# Shaping a minibinder against a TnsA endonuclease domain

The target is a TnsA endonuclease N-terminal domain-containing protein from Methylophaga, possibly just one domain of it: MSEPARSIHKKGRKNVIGSFMSAKMQVLVEWESQIERDFMYYLEFDDDVRGYTSQPIRYRYTREDKYKYHFPDFEIFRYSTPKRKFVEIKPLHVTKKTEFIEKTAAIKAQMHTDGFDYSVVTDSQ

The starting design is a helical minibinder of 66 residues: MSKYEQAKEYLDKMQKLKREGNKEELRKVIIDLMKWAEENGIDTDKLLENAHNPELALKVVKEQLQ

The two are predicted to dock like this:
């Protein structure tokens, strides 16, 4: 398992749109899309969510017999399970692209092997 | 329906969905509640501070609608 993303490097923030004070994280959180904001609002209201972190890890997975690296948007900590859960935020139209579908399948396969849960959250209907 | 009753309706639906474990619909109701709160001048930070307690969340709304 790679080091947490925040200890390795910090991705450049190109367009921070807004922020709010997270009660669960006890810090000001910034968001770059409405999907991100809305997801974090949900996390604040879900009583099973103990907390969450942004860009928790640099995650290695295998695709086409090569090592690849992915930086999930969030890790979610729940009261109901110790199982680690990672989340990627994407607009719905991106999730329908072949490259995204294949990449996601590879990440999920590696996550399943490691005993982790992985999901994609969209601006779904 | 009064603004207070609208807020109560959102919060009641939210609590029902929490009990049912319906995460997808819960997210949708929360998005709607927060949009409603912004449209009605409710301090969303204070609402989020009380996300764990619907009676306190409703009190925040009541105080800010007066």
């Amino acid at each position: 398992m790679s080091e947490p993303a925040r200890s390795i490097h910090k991705k450049g923030r190109k367009n921070v749109i807004g922020s709010f004070m997270s009660a669960k994280m006890q810090v000001l959180v910034e968001w770059e899309s409405q999907i991100e904001r809305d997801f974090m609002y949900y996390l604040e209201f879900d009583d099973d969510v103990r907390g969450y972190t942004s860009q928790p890890i640099r995650y290695r997975y295998t695709r086409e017999d090569k090592y690849k690296y992915h930086f999930p948007d969030f890790e979610i900590f729940r009261y109901s399970t110790p199982k680690r859960k990672f989340v990627e935020i994407k607009p719905l139209h991106v999730t329908k692209k072949t490259e995204f579908i294949e990449k996601t399948a590879a990440i999920k396969a590696q996550m399943h092997t490691d005993g982790f849960d992985y999901s994609v959250v969209t601006d779904s209907q | 329906m009064s603004k207070y009753e609208q807020a109560k309706e959102y919060l009641d639906k939210m609590q029902k969905l929490k009990r049912e474990g319906n995460k997808e619909e819960l997210r949708k109701v929360i998005i709607d509640l927060m949009k409603w709160a912004e449209e009605n001048g409710i301090d969303t930070d204070k609402l989020l501070e009380n996300a764990h307690n619907p009676e306190l969340a409703l009190k925040v709304v009541k105080e800010q609608l007066q």

The site centers on a helical stretch of the target that displays Tyr41, Tyr42 and Phe45, with Arg37 on one side and the acidic loop Asp46–Asp48 on the other. The binder lays helix 2 across these rings, flanked by helices 1 and 3. No binder here has been made or tested, and all structures and binding effects are predictions. Each step introduces a mutation into the parent, the best design up to that point.

## Phe45 and the adjoining loop

Step 1. With Ala51→Met installed, the binder is predicted to be far inferior to the parent. Both side chains reach target Phe45 from a binder loop, but with methionine the surrounding contacts change. Binder Lys18 and Leu26 now lie against the ring, Leu33 leaves it, and the bonds from Lys18 to the Phe45 backbone and from Lys23 to target Asp46 disappear. The longer side chain probably crowds a space that alanine already fills.

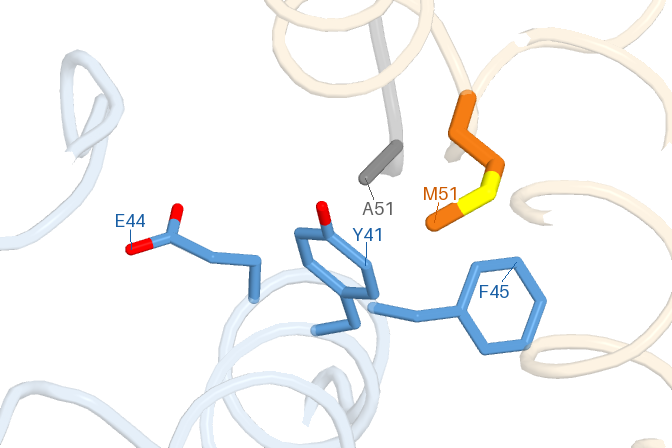
Ala51→Met beside target Tyr41, Glu44 and Phe45, with the old side chain in gray, the new one in orange and target residues in blue. Each close-up shows one of several predicted models, with close polar atoms joined by dashes; the description keeps to bonds found in a majority of the models.

Step 2. In terms of binding the target, Lys23→His presumably makes the binder inferior to the parent. This helix 2 lysine forms a salt bridge with target Asp46. Histidine offers a hydrogen bond instead, and binder Leu26 gains contact with the same aspartate. A shorter, mostly neutral side chain seems an incomplete substitute for a positive charge.

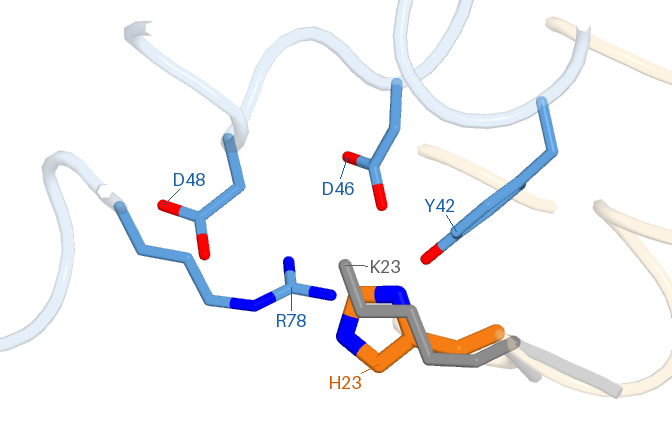
Lys23→His with target Tyr42, Asp46, Asp48 and Arg78.

Step 3. The computed effect of Leu33→Arg on binding is strongly detrimental. Leucine rests against target Phe45 from helix 2, whereas arginine only grazes it. Binder His52 gains a hydrogen bond to target Asp47, but losses include the Lys23 salt bridge and the contact of binder Ile30 with target Tyr41. A charged group is likely hard to accommodate in this nonpolar cluster.

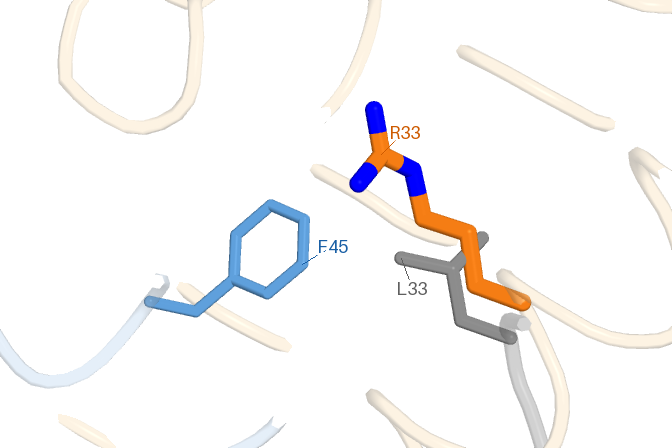
Leu33→Arg beside target Phe45.

## The aromatic patch

Step 4. In the Ile30→Trp variant, predicted affinity decreases sharply relative to the parent. Isoleucine sits in the middle of helix 2, touching target Tyr41, Tyr42 and Phe45 together. With tryptophan, no reliable bound arrangement emerges, so there are no new contacts to read. The indole may simply be too large for the space among the rings.

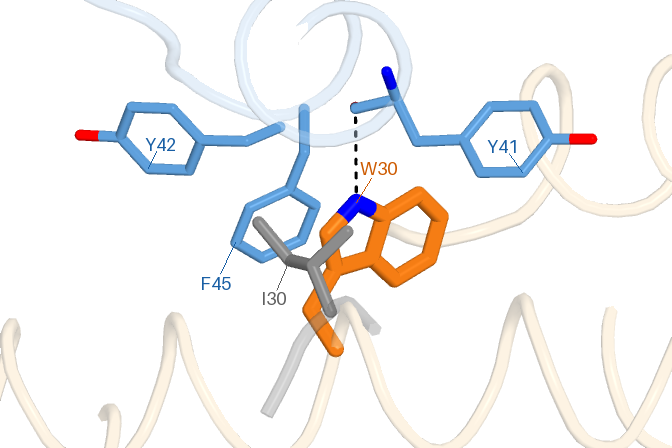
Ile30→Trp with target Tyr41, Tyr42 and Phe45.

Step 5. When you put Met34→Tyr into the binder, expected affinity falls steeply. One turn further along helix 2, methionine lies against target Tyr41 and Phe45. The variant again has no trustworthy placement on the target. A flexible chain can plausibly fit between these rings in a way that a rigid aromatic cannot.

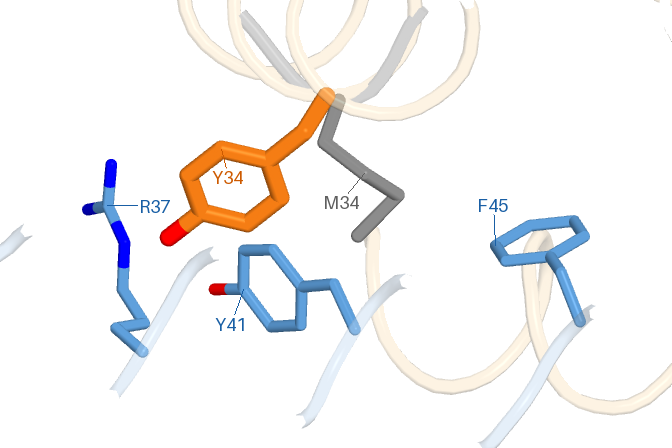
Met34→Tyr, with the variant laid onto the parent's pose, beside target Arg37, Tyr41 and Phe45.

## The polar rim

Step 6. With Lys23→Leu installed, the binder is expected to prove much poorer than the parent. The salt bridge to target Asp46 is gone, and leucine merely brushes target Tyr42. Lysine, histidine and leucine thus rank in the order of their ability to interact with a carboxylate, which suggests that this interaction matters.

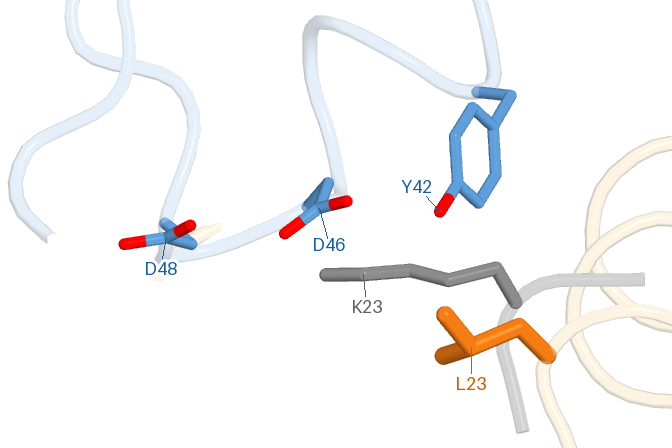
Lys23→Leu with target Tyr42, Asp46 and Asp48.

Step 7. For binding to the target, Glu38→Val presumably leaves the binder far below the parent. The helix 2 glutamate pairs with target Arg37, while valine makes no lasting contact. Binder Leu26 picks up target Asp46 without offsetting the loss. Valine removes a charge and also puts a branched, nonpolar residue in the helix, and this step cannot separate those effects.

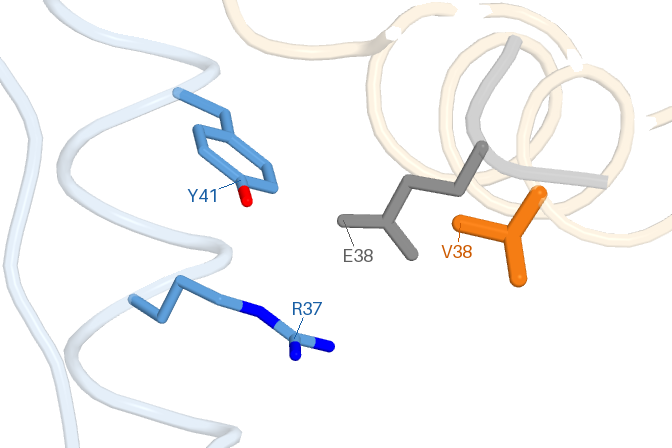
Glu38→Val with target Arg37 and Tyr41.

Step 8. The predicted effect of Lys18→Pro on binding is severely detrimental. From helix 1, lysine donates a hydrogen bond to the backbone of target Phe45, lies along Asp47 and pairs with its charge. Proline does none of this, although binder Leu26 again gains target Asp46. Proline may also distort the helix, since it has no backbone amide hydrogen.

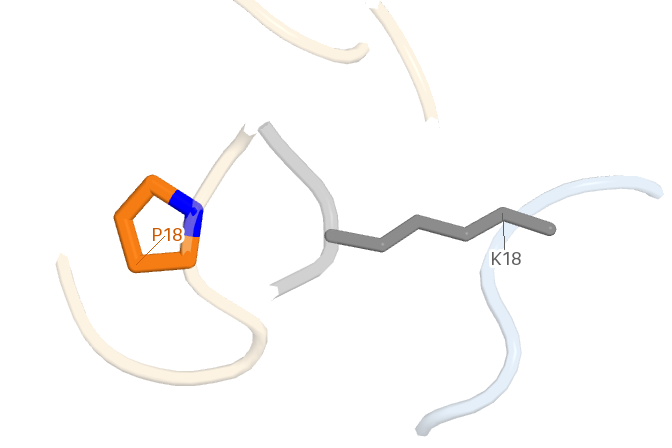
Lys18→Pro, with the parent laid onto the new pose and no target residue near enough to draw.

Step 9. In the Glu38→Asp variant, modelled affinity roughly matches that of the parent, which is retained. Like valine, aspartate loses the salt bridge to target Arg37, so that bridge alone cannot explain step 7. Keeping a polar or acidic residue here may matter more. There may also be compensation: binder Lys23 gains a salt bridge to target Asp48 and Leu26 contacts Asp46, though binder Arg27 loses its hydrogen bond to the target Thr122 backbone.

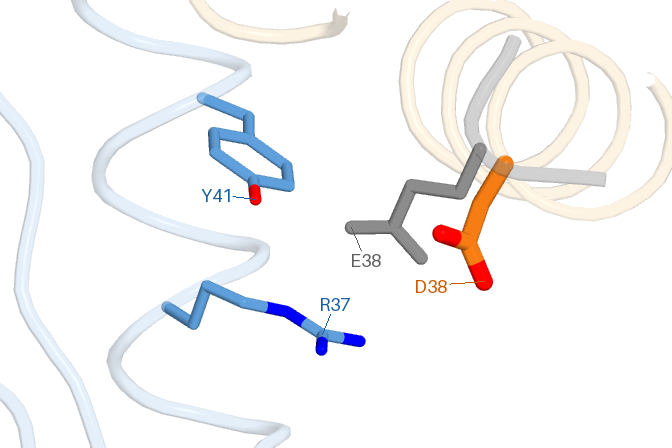
Glu38→Asp with target Arg37 and Tyr41.

Step 10. When you put Asp45→Val into the binder, predicted affinity drops a long way. This helix 3 aspartate only skims target Phe20 and Met21. Valine makes real contact with Met21, and binder Glu38 gains a hydrogen bond to target Tyr41. However, binder Lys18 no longer lies along target Asp47, and Lys23 loses its bridge to Asp46. The local gain appears to come at the expense of the fit at the acidic loop.

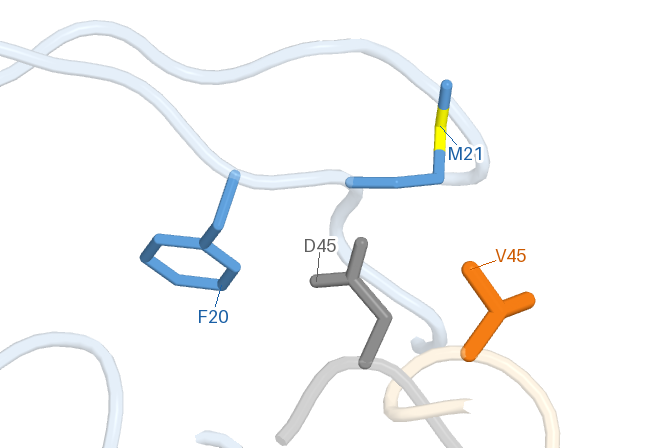
Binder mutation Asp45→Val with target Phe20 and Met21.

Step 11. With Lys18→Val installed, the binder is predicted to be greatly inferior. Valine holds no persistent contact with the target, and the binder adopts a different pose. Because valine keeps a normal backbone, the missing lysine interactions with target Phe45 and Asp47 offer a simpler explanation for both this result and that of proline.

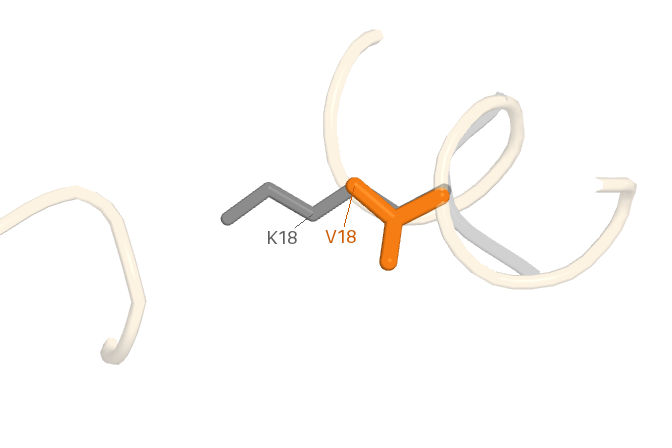
Lys18→Val, with the parent laid onto the new pose and no target residue near enough to draw.

## Along helix 2 and across to helix 1

Step 12. In terms of binding the target, Lys28→Phe presumably makes the binder superior to the parent. Lysine on helix 2 scarcely reaches target Gln125, whereas phenylalanine lies against Asp123, Ser124 and Gln125 at the end of the target chain. Binder Lys23 also gains a salt bridge to target Asp48. The broad ring probably helps by covering surface that lysine leaves unused. This variant becomes the parent.

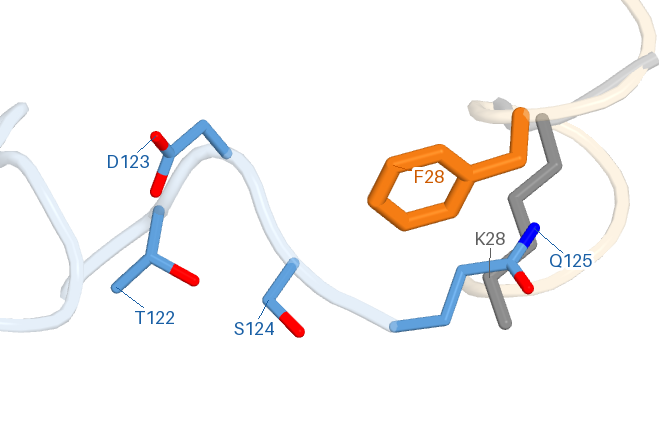
Lys28→Phe with target Thr122, Asp123, Ser124 and Gln125.

Step 13. The modelled effect of Leu26→Tyr on binding is detrimental. Tyrosine preserves the leucine's contact with target Tyr42 and adds a hydrogen bond to the Phe45 backbone. Binder Lys18, however, loses its own bond to that backbone, and Lys23 lets go of target Asp48. The new bond seems to displace an existing one, so it is no net addition.

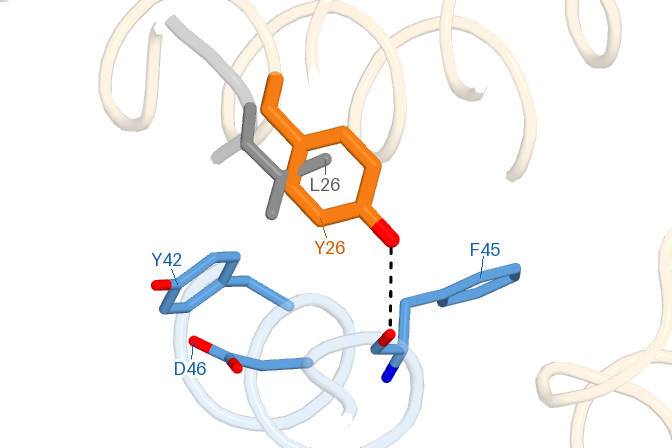
Leu26→Tyr with target Tyr42, Phe45 and Asp46.

Step 14. In the Leu33→Met variant, computed affinity is about level with the parent. Methionine touches target Phe45 as leucine does, and binder Ala51 gains contact with target Glu44. Set beside the arginine result, this suggests that the position needs a medium nonpolar side chain and tolerates some variation in shape. Leu33 stays.

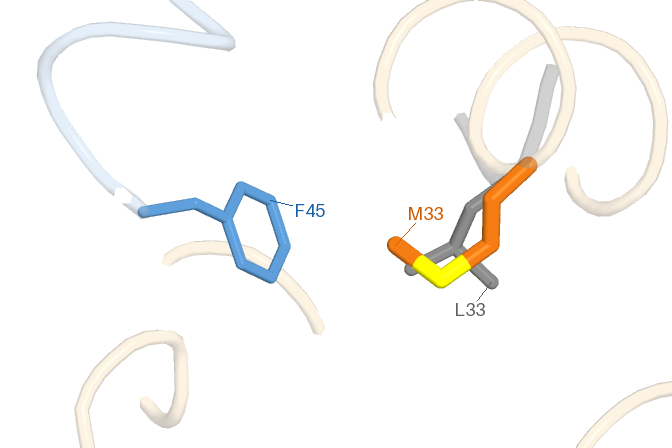
Leu33→Met beside target Phe45.

Step 15. When you put Lys18→Ile into the binder, expected affinity falls heavily. Isoleucine still touches target Asp47 but can form neither the salt bridge nor the hydrogen bond to the Phe45 backbone. Binder Leu26 gains target Asp46, and Lys23 comes up against the similarly charged target Arg78. Together with proline and valine, this points to the lysine's amino group as the feature that counts.

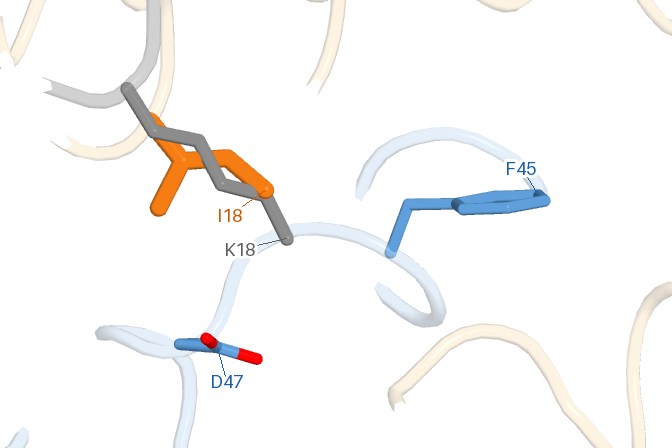
Lys18→Ile with target Phe45 and Asp47.

Step 16. With Ile30→Tyr installed, the binder is predicted to prove far inferior to the parent. As with tryptophan, the snug contact with target Tyr41, Tyr42 and Phe45 gives way to a complex that cannot be placed with confidence. An aromatic target surface apparently need not welcome an aromatic partner when space is tight.

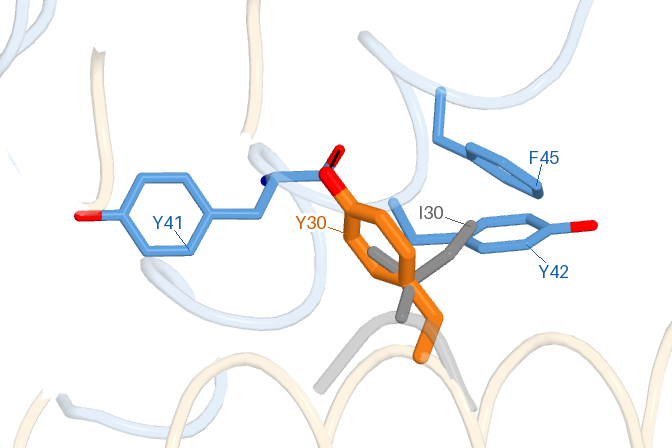
Ile30→Tyr with target Tyr41, Tyr42 and Phe45.

Step 17. For binding to the target, Ile30→Val presumably lifts the binder above the parent. Valine is shorter by one carbon yet still reaches target Tyr41, Tyr42 and Phe45. Binder Lys23 now lies against target Asp48 and Arg78, despite sharing the latter's charge. The contacts do not fully explain the gain, but a smaller residue may let the helix seat more comfortably, consistent with the results for the bulky rings. Val30 joins Phe28 in the parent.

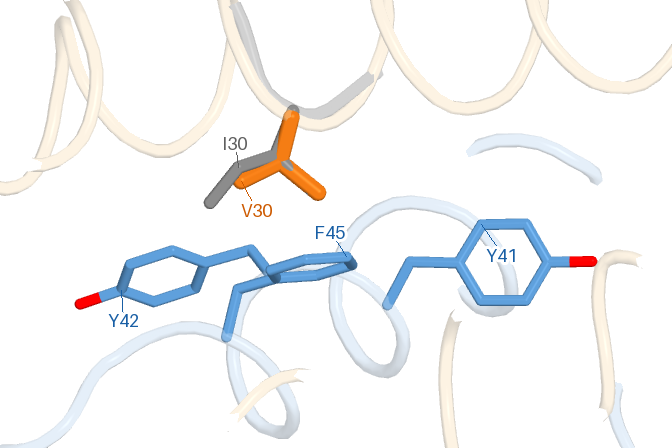
Ile30→Val with target Tyr41, Tyr42 and Phe45.

Step 18. On this parent, the predicted effect of Met34→Tyr is detrimental, though less so than in step 5. Tyrosine keeps target Tyr41 but trades Phe45 for Arg37 and Asp38, and the pose shifts. Binder Met14 reaches target Tyr41, and Gln15 and Lys18 settle against Phe45. Lys18 loses its hydrogen bond to the Phe45 backbone, and Lys23 leaves target Arg78. The ring again seems unable to occupy methionine's place.

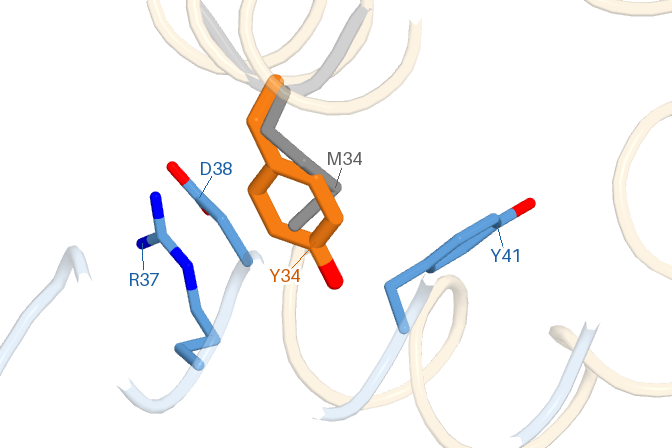
Met34→Tyr, with the parent laid onto the new pose, beside target Arg37, Asp38 and Tyr41.

## The assembled interface

The best design carries Lys28→Phe/Ile30→Val. It has a confidently modelled interface and is predicted to bind far better than the starting design.

Its sequence is: MSKYEQAKEYLDKMQKLKREGNKEELRFVVIDLMKWAEENGIDTDKLLENAHNPELALKVVKEQLQ

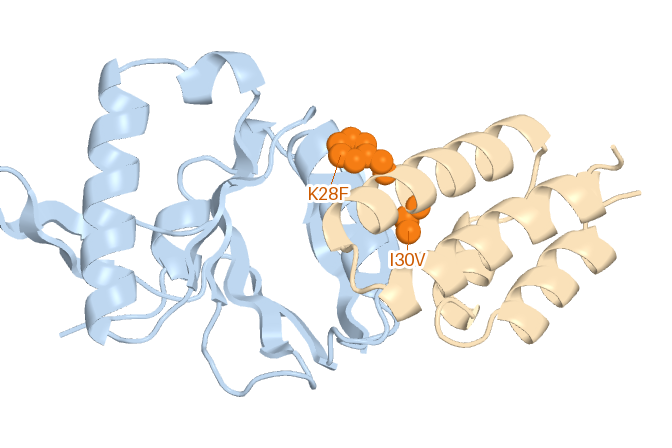
The whole complex, with the target in pale blue, the binder in pale orange and the side chains that differ from the start as orange spheres.

## What the target wants

The predictions favor compact aliphatic side chains over target Tyr41, Tyr42 and Phe45. Binder position 30 does best with valine, 33 accepts leucine or methionine, 34 prefers methionine to tyrosine, and 51 prefers alanine to methionine. Leu26 contributes here too, as do Met14 and Leu48, which were not varied.

At the acidic loop, the predictions favor lysines: binder Lys18 for target Asp47 and the Phe45 backbone, and Lys23 for Asp46 and Asp48. An aromatic ring is favored at binder position 28, on the edge of the site, where it covers target Asp123 and Ser124.

The changes to avoid, by these predictions, are aromatic bulk at binder positions 26, 30 and 34, arginine at 33, loss of either lysine, and valine in place of the acidic residues at 38 and 45. A new contact is worth judging by what it does to the rest of the interface.